Antibody Fv variants against deoxyuridine 5'-triphosphate nucleotidohydrolase

Target sequence: MYRAGSFVAQHISPVTDEQVQPNGVDLTLDSVLEQVEPGRIGREGKTIGERRELDLADADTESYHLEPGGYVLQYAETVHIPDGHVGFIYPRSSLMRNSCMLNTAVWDAGYEGKGEGLLQVHHPIELERGARVAQIVLTKANHNETYDGSYQGERTDPTP

Starting Fv, numbered sequentially along each chain: VH: QVQLVESGGGVVQPGRSLRLSCAASGFTKNNYNMHWVRQAPGKGLEWVALIGGKGGIKYYADSVKGRFTISRDNSKNTVYLQVNTLRAEDTALYYCARYLNDDSPRFAVDFAYWGQGTLVTVSS VL: QSVLTQPPSVSAAPGQMVTISCSGSSSNIGFYDVSWYQHLPGTAPKLLIYDDDERPSGIPDRFSGSKSGTSVTLGITGLQTGDEADYYCGTGDRNLEQSVFGGGTKLTVL

Structure prediction before any mutation:
Amino acid sequence: MYRAGSFVAQHISPVTDEQVQPNGVDLTLDSVLEQVEPGRIGREGKTIGERRELDLADADTESYHLEPGGYVLQYAETVHIPDGHVGFIYPRSSLMRNSCMLNTAVWDAGYEGKGEGLLQVHHPIELERGARVAQIVLTKANHNETYDGSYQGERTDPTP
Amino acid sequence: QVQLVESGGGVVQPGRSLRLSCAASGFTKNNYNMHWVRQAPGKGLEWVALIGGKGGIKYYADSVKGRFTISRDNSKNTVYLQVNTLRAEDTALYYCARYLNDDSPRFAVDFAYWGQGTLVTVSS
Amino acid sequence: QSVLTQPPSVSAAPGQMVTISCSGSSSNIGFYDVSWYQHLPGTAPKLLIYDDDERPSGIPDRFSGSKSGTSVTLGITGLQTGDEADYYCGTGDRNLEQSVFGGGTKLTVL
């Protein structure tokens, strides 16, 4: 059973009323990265190739101008996947209507962090930092264990 | 039978430090958020801090930011509160507390499970 | 002072009813579910109400909770001398990114 947006919003911080949708919560753009080194996925380990944040094309609007290619979007919100649930992220429809695809991995119960998504750009697009780019939904799901992966708590260390 | 047990309180001088512990037992899942709540003599309940189930997420009340550090060791089912640079206003009974519902939001206050508290007294 | 406002005290006679209010804002009571606690001297706080109006097992139905906008109310009917205690509302606040309690209400049963 997919949860109402008001339930999902209680597990996301920060969150504004405009981000709360009927069945999920919109996530906003923090940063756009590109891969600058190759990665490796082995049977017993992994290496994530180095990424660098793209330069802003317009500092006043904090905009990225993206040529066709693959990019990593970093979301601004800390997302918690509660026990007994699994999370999925879908593109905001305006990305799809501008020839973009936003891909996600499965977000396991117990994960908490500022996550990332793969943006596939097929026609040039401008994205402003802080724009709503994705929607997270939560559904009830049985699970064997809670998340114990390397990205737990990513980008969430607070400063006073 | 589920239980939370606090320890590590005592009488200390201002500016000193203590480490409070909260040991959990009897819970079927041990990776839930845990909270510290305190009550000074003659005062109300004050939320102090929370730590996420895996220890990566930490939040603090403004009154303790920069002085208190919450941590956990899930292999021991124990949460800690390091209380540094203690002041007279930190004198309180310190409780640890846990949510009733498995799917509670991180700031939820549906604490069904409390310890007995551990007393910290800061006096010269 | 807390962002949740409760009256400092209320009183009523045995057998009567009383309500205890808790007022907040759209960032707390208007966003998160609210809990109520009974706190008797020498004991840990006791959860009376969670999710605005739900009772944990073992809490009698003479305790009730309700929410209207950014305010909640704890209702106690059939007052007993053993109900004399401090009562707290509690919830989250999305702007503070913290949990918060009200200042507490002392109930005296006369």
């Amino acid at each position: 059973m997919y949860r109402a947006g008001s339930f999902v919003a209680q597990h996301i911080s920060p969150v504004t009323d405009e981000q709360v949708q009927p069945n999920g919560v919109d996530l906003t753009l923090d940063s756009v990265l590109e891969q600058v080194e190759p990665g490796r996925i082995g049977r017993e380990g992994k290496t994530i190739g180095e990424r660098r944040e793209l330069d802003l094309a317009d500092a006043d609007t904090e905009s990225y101008h993206l040529e066709p290619g693959g990019y990593v979007l970093q979301y601004a919100e800390t997302v918690h996947i509660p026990d007994g649930h699994v999370g999925f992220i879908y593109p905001r429809s305006s990305l799809m209507r501008n020839s973009c695809m936003l891909n996600t991995a499965v977000w396991d119960a117990g994960y908490e962090g500022k996550g990332e998504g793969l943006l596939q750009v097929h026609h040039p697009i401008e994205l402003e930092r802080g724009a709503r780019v994705a929607q997270i939904v939560l559904t009830k799901a049985n699970h064997n264990e809670t998340y114990d992966g390397s990205y737990q708590g990513e980008r969430t260390d607070p400063t006073p | 039978q589920v239980q939370l047990v606090e320890s590590g309180g005592g009488v200390v001088q201002p500016g000193r430090s203590l480490r409070l512990s909260c040991a959990a037992s009897g819970f079927t899942k041990n990776n839930y958020n845990m909270h510290w709540v305190r009550q000074a003599p003659g005062k109300g309940l004050e939320w102090v801090a929370l730590i996420g189930g895996k220890g990566g997420i930490k939040y603090y009340a403004d009154s303790v930011k920069g002085r208190f550090t919450i941590s956990r060791d899930n292999s021991k089912n124990t949460v800690y509160l390091q209380v540094n640079t203690l002041r007279a206003e930190d004198t309180a009974l310190y409780y640890c507390a846990r949510y009733l519902n498995d799917d509670s939001p991180r700031f939820a206050v549906d604490f069904a499970y409390w310890g007995q508290g551990t007393l910290v007294t800061v006096s010269s | 002072q807390s962002v949740l406002t409760q009256p400092p005290s209320v009183s009523a006679a045995p057998g009567q009813m009383v309500t205890i209010s808790c007022s907040g804002s759209s960032s707390n009571i208007g966003f998160y579910d609210v809990s109520w606690y009974q706190h008797l001297p020498g004991t840990a706080p006791k959860l009376l109400i969670y999710d605005d109006d739900e009772r944990p097992s073992g809490i009698p139905d003479r305790f009730s909770g309700s929410k209207s906008g950014t305010s909640v109310t704890l209702g106690i009917t059939g007052l007993q001398t053993g109900d004399e205690a401090d009562y707290y509302c509690g919830t989250g606040d999305r702007n503070l990114e913290q949990s918060v309690f009200g200042g507490g209400t002392k109930l005296t049963v006369l």

All structures and outcomes here are computed, not measured, and real binding may differ.

Mutant 1. Heavy G52M and I57V alter CDR-H2. The starting Fv has no reliable placement on the target, so neither old residue has known contacts. The pair is expected to improve binding and is carried into the parent sequence. Heavy M52 now lies against target H80 and E112, and heavy V57 against E112. Methionine offers nonpolar surface that glycine lacks, which may help seat the loop, though the two effects cannot be separated.

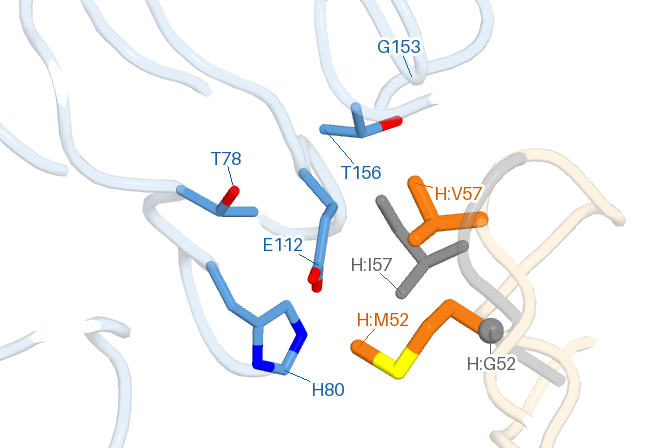
Heavy G52M and I57V near target T78, H80 and E112, with old side chains gray, new ones orange and target residues blue. Throughout, dashed lines are the polar contacts of just the one model drawn; some don't hold up in repeat predictions, and the text doesn't count them.

Mutant 2. Heavy V57I and D102F come with light F31L and R94Y. Heavy V57 touches target E112, and heavy D102 sits against the like-charged D83. Light F31 covers target A9, Q10 and V15, while light R94 forms a salt bridge with D17 and a hydrogen bond to the V15 backbone. Predicted binding verdict: much worsened. The Fv loses its defined position. Any relief of repulsion at target D83 is apparently outweighed, perhaps by the lost ring and salt bridge.

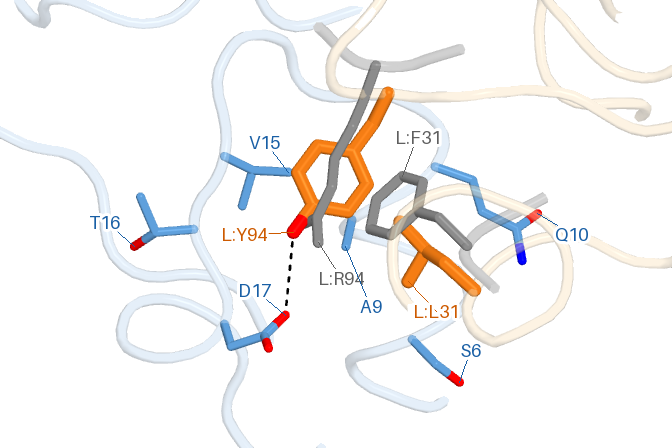
Light F31L and R94Y near target A9, Q10, V15 and D17.

Mutant 3. Light Y32G removes a CDR-L1 side chain that rests on target Q10. In this model, it appears to leave the Fv far worse at binding. No dependable pose remains. In this parent sequence the ring may be a needed support, or glycine may make the loop too flexible.

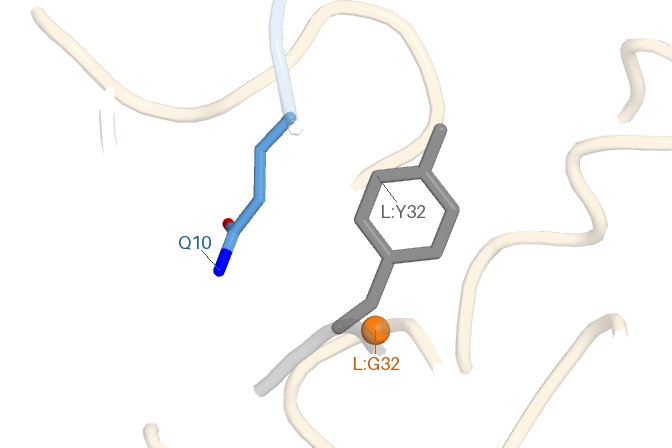
Light Y32G beside target Q10.

Mutant 4. Heavy K29R changes the CDR-H1 lysine paired with target D83. Heavy R106M replaces a CDR-H3 arginine that bridges to target E112 and hydrogen-bonds to the H11 backbone. Together they are expected to improve binding, and both join the parent sequence. Heavy R29 keeps the salt bridge, while heavy M106 lies along target H11, I12 and S13 and bonds to Q10, backbone to backbone. Target E112 loses its bond to heavy Y59 but gains one to the heavy G53 backbone. A flexible, uncharged side chain may suit the H11 stretch, although neither replacement is tested alone.

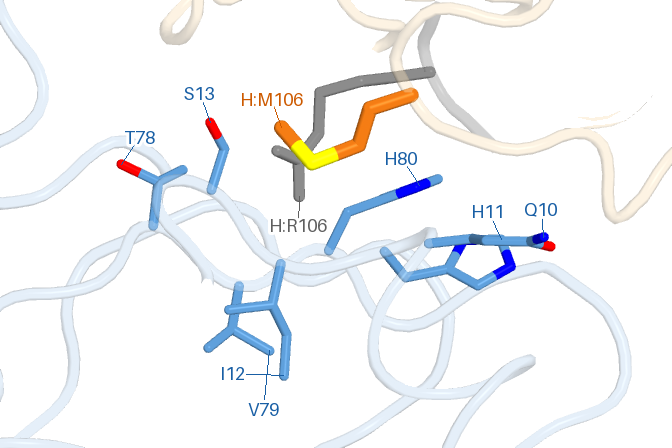
Heavy R106M among target Q10, H11, I12, S13 and T78.

Mutant 5. Heavy N33T replaces a CDR-H1 residue that only grazes target H80. Predicted binding verdict: improved, so it enters the parent sequence. Heavy T33 makes no lasting contact with the target, and the contacts do not explain the gain.

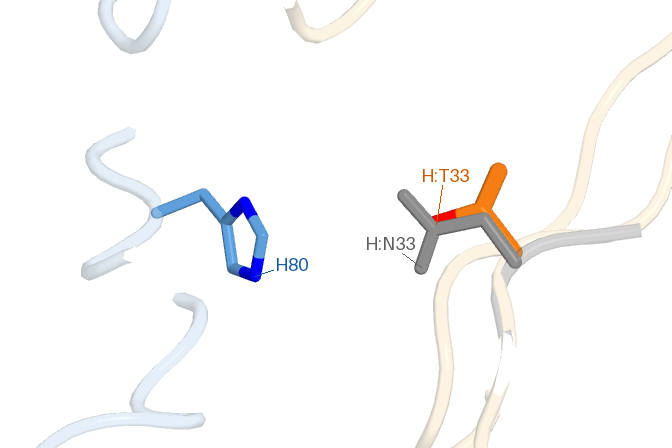
Heavy N33T near target H80.

Mutant 6. Light Y32G, again removing the ring on target Q10, is combined with light L96K at a CDR-L3 position with no stable contact. In this model, the pair appears to leave the Fv worse at binding. Light G32 only brushes Q10, and light K96 finds no partner. Heavy D103 loses target F7 and heavy M106 loses T78, suggesting that CDR-H3 shifts.

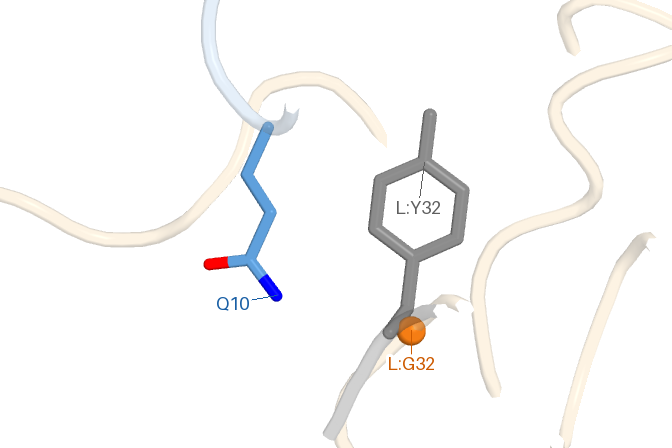
Light Y32G next to target Q10.

Mutant 7. Heavy R29V replaces the arginine paired with target D83, and heavy F107R replaces the CDR-H3 ring resting on S13. They are expected to weaken binding greatly. The model can no longer place the Fv with confidence. Valine cannot form the salt bridge, and arginine puts a charge where a nonpolar ring sat, so either could be responsible.

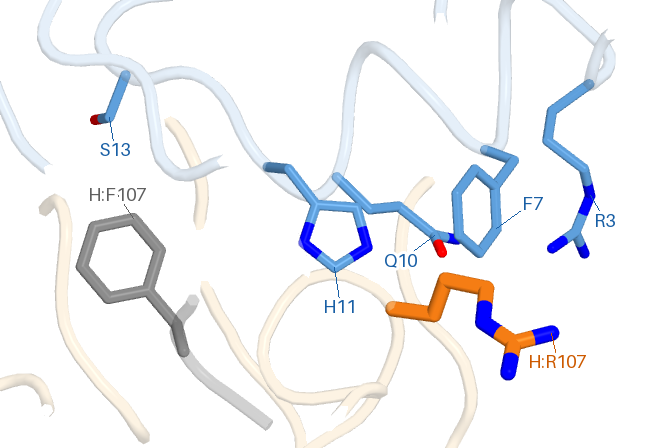
Heavy F107R, laid onto the parent's pose, near target R3, F7, Q10, H11 and S13.

Mutant 8. Heavy D103L is paired with light F31L. Heavy D103 bridges to target R3, touches F7 and bonds to H11 through the backbone; light F31 covers A9 and V15 and has a backbone hydrogen bond with Q10. Predicted binding verdict: much worsened. Heavy L103 lies against target P82 and D83 instead, light L31 disengages, and heavy N31 loses its hydrogen bond to T146. The missing charge pair and aromatic surface are both plausible causes.

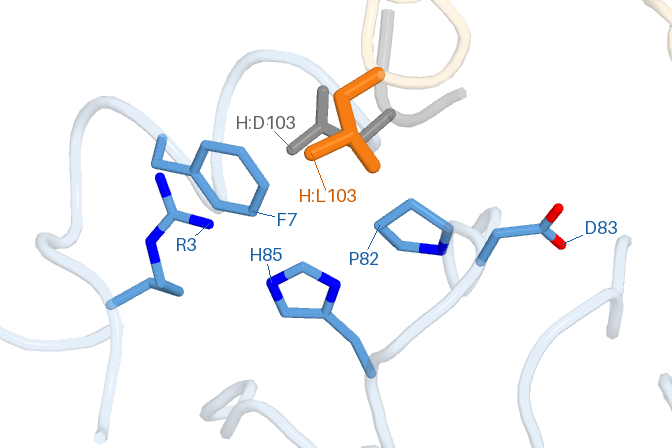
Heavy D103L among target R3, F7, P82, D83 and H85.

Mutant 9. Heavy A112E adds a charge at a CDR-H3 position with no regular target contact. In this model, it appears to leave the Fv about as good at binding as before, and it is not kept. The glutamate also stays clear of the target, which probably explains the tolerance.

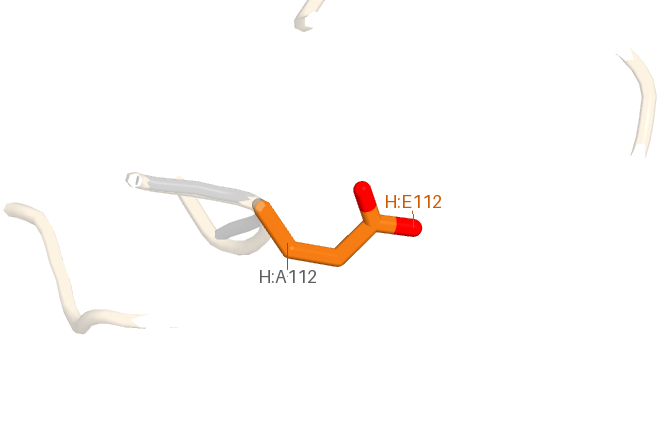
Heavy A112E, with no target residue near enough to draw.

Mutant 10. Heavy M106Q changes the methionine lying against target H11, I12 and T78, and light F31I changes the ring over A9 and V15. The pair is expected to weaken binding sharply. No credible pose is found. Glutamine is near methionine in size but polar, and isoleucine lacks a flat face, so both may fit their patches poorly.

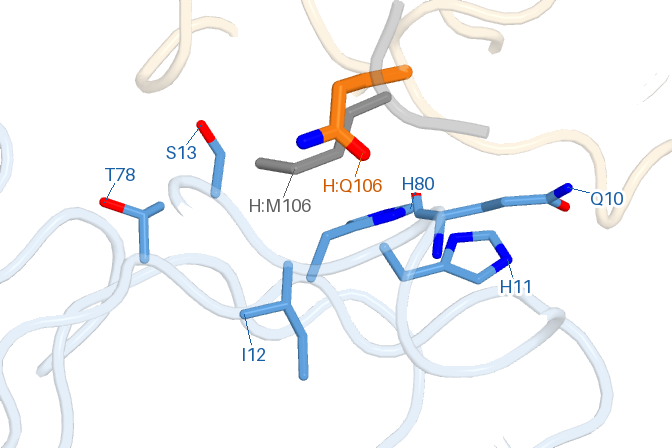
Heavy M106Q near target Q10, H11, I12, S13 and T78.

Mutant 11. Light F31Y adds a hydroxyl to the ring over target A9 and V15, while light R94Y replaces the arginine that touches V15 and pairs with D17. Predicted binding verdict: much worsened. The placement again becomes uncertain. As in mutant 2, tyrosine cannot supply the charge opposite D17, though the hydroxyl at light 31 may also cost something.

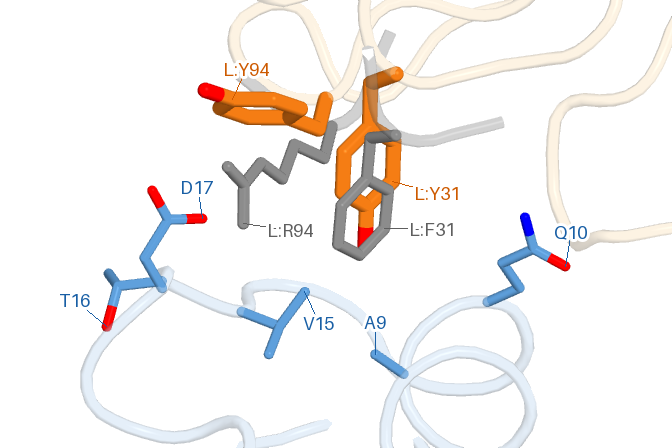
Light F31Y and R94Y near target A9, Q10, V15 and D17.

Mutant 12. Light D33T replaces a CDR-L1 residue in marginal contact with target Q10. In this model, it appears to leave the Fv no better or worse at binding, and the parent sequence stands. Light T33 has no persistent contact, suggesting the aspartate contributes little.

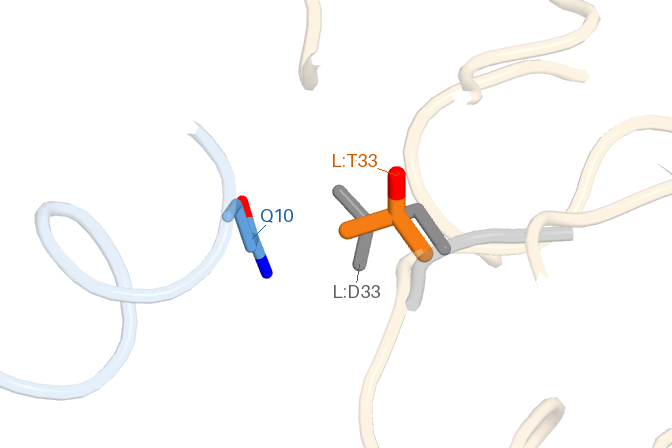
Light D33T near target Q10.

Mutant 13. Heavy G56R and A108G come with light Y32G and D33T. The heavy G56 backbone bonds to target T156, and heavy A108 has no stable contact. Light Y32 rests on target Q10, which light D33 skims. The set is expected to improve binding, and all four enter the parent sequence. Heavy R56 and V57 now make backbone hydrogen bonds with target E112, and heavy D103 reaches H85. Heavy G108 stays off the target, and light G32 and T33 only graze Q10. Better seating of CDR-H2 may offset the lost tyrosine, whose value seems to depend on context, but no single replacement can be credited.

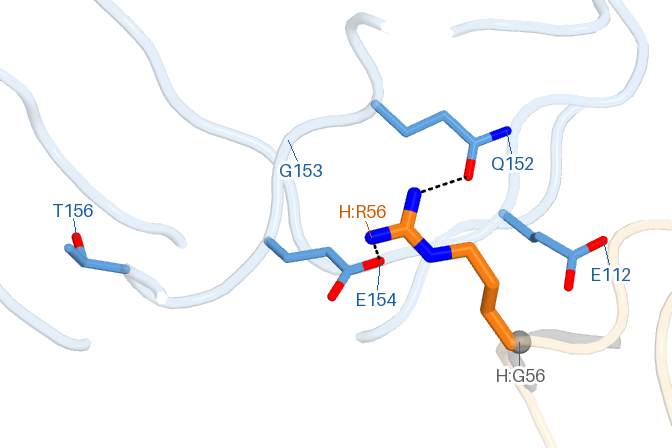
Heavy G56R near target E112, Q152 and T156.

Mutant 14. Heavy G55A adds a methyl group to a CDR-H2 residue that lightly touches target E112. Predicted binding verdict: worsened. Heavy A55 loses that contact and heavy V57 loses its backbone bond to E112, although heavy R56 gains a salt bridge with D157. Glycine may allow a turn that alanine strains.

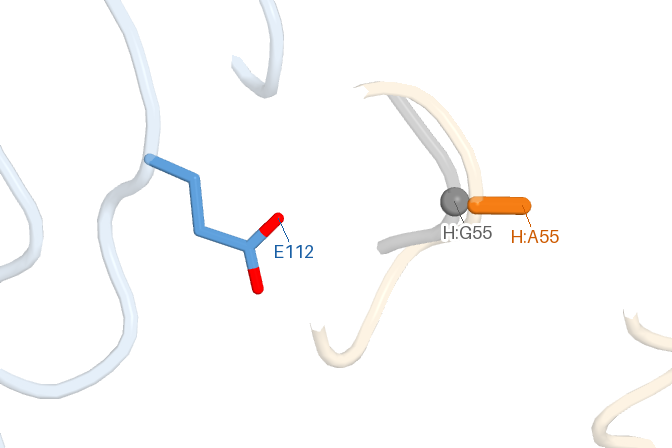
Heavy G55A beside target E112.

The best design is mutant 13, predicted to bind far better than the start, with a moderately confident interface. Its sequence is: VH: QVQLVESGGGVVQPGRSLRLSCAASGFTRNNYTMHWVRQAPGKGLEWVALIMGKGRVKYYADSVKGRFTISRDNSKNTVYLQVNTLRAEDTALYYCARYLNDDSPMFGVDFAYWGQGTLVTVSS VL: QSVLTQPPSVSAAPGQMVTISCSGSSSNIGFGTVSWYQHLPGTAPKLLIYDDDERPSGIPDRFSGSKSGTSVTLGITGLQTGDEADYYCGTGDRNLEQSVFGGGTKLTVL

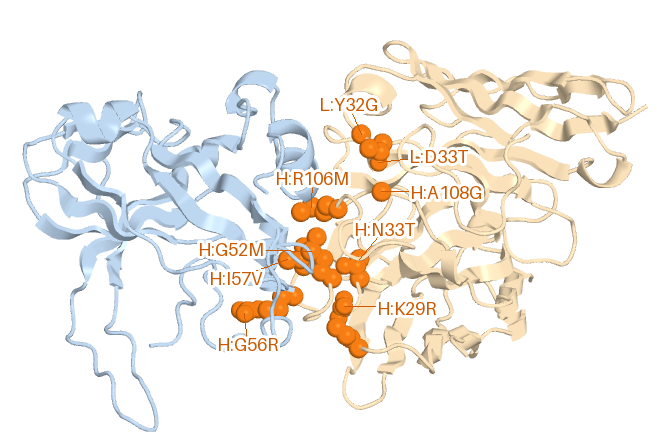
The final complex, with the target pale blue, the Fv pale orange and side chains that differ from the start as orange spheres.

The predictions favor a CDR-H2 that presents its backbone to target E112, with methionine at heavy 52 against H80, valine at 57 and glycine at 55. Along the target's A9 to V15 stretch they favor nonpolar side chains: heavy M106, heavy F107 and light F31. They also favor complementary charges, with heavy R29 opposite target D83, heavy D103 opposite R3 and light R94 opposite D17. Threonine is preferred at heavy 33, for reasons the contacts do not show.

The predictions disfavor removing those charges, making heavy 106 or 107 polar, or replacing light F31, although these changes are seen only in combination. Alanine at heavy 55 is unfavorable on its own, and glycine at light 32 fares well only alongside the other replacements of mutant 13.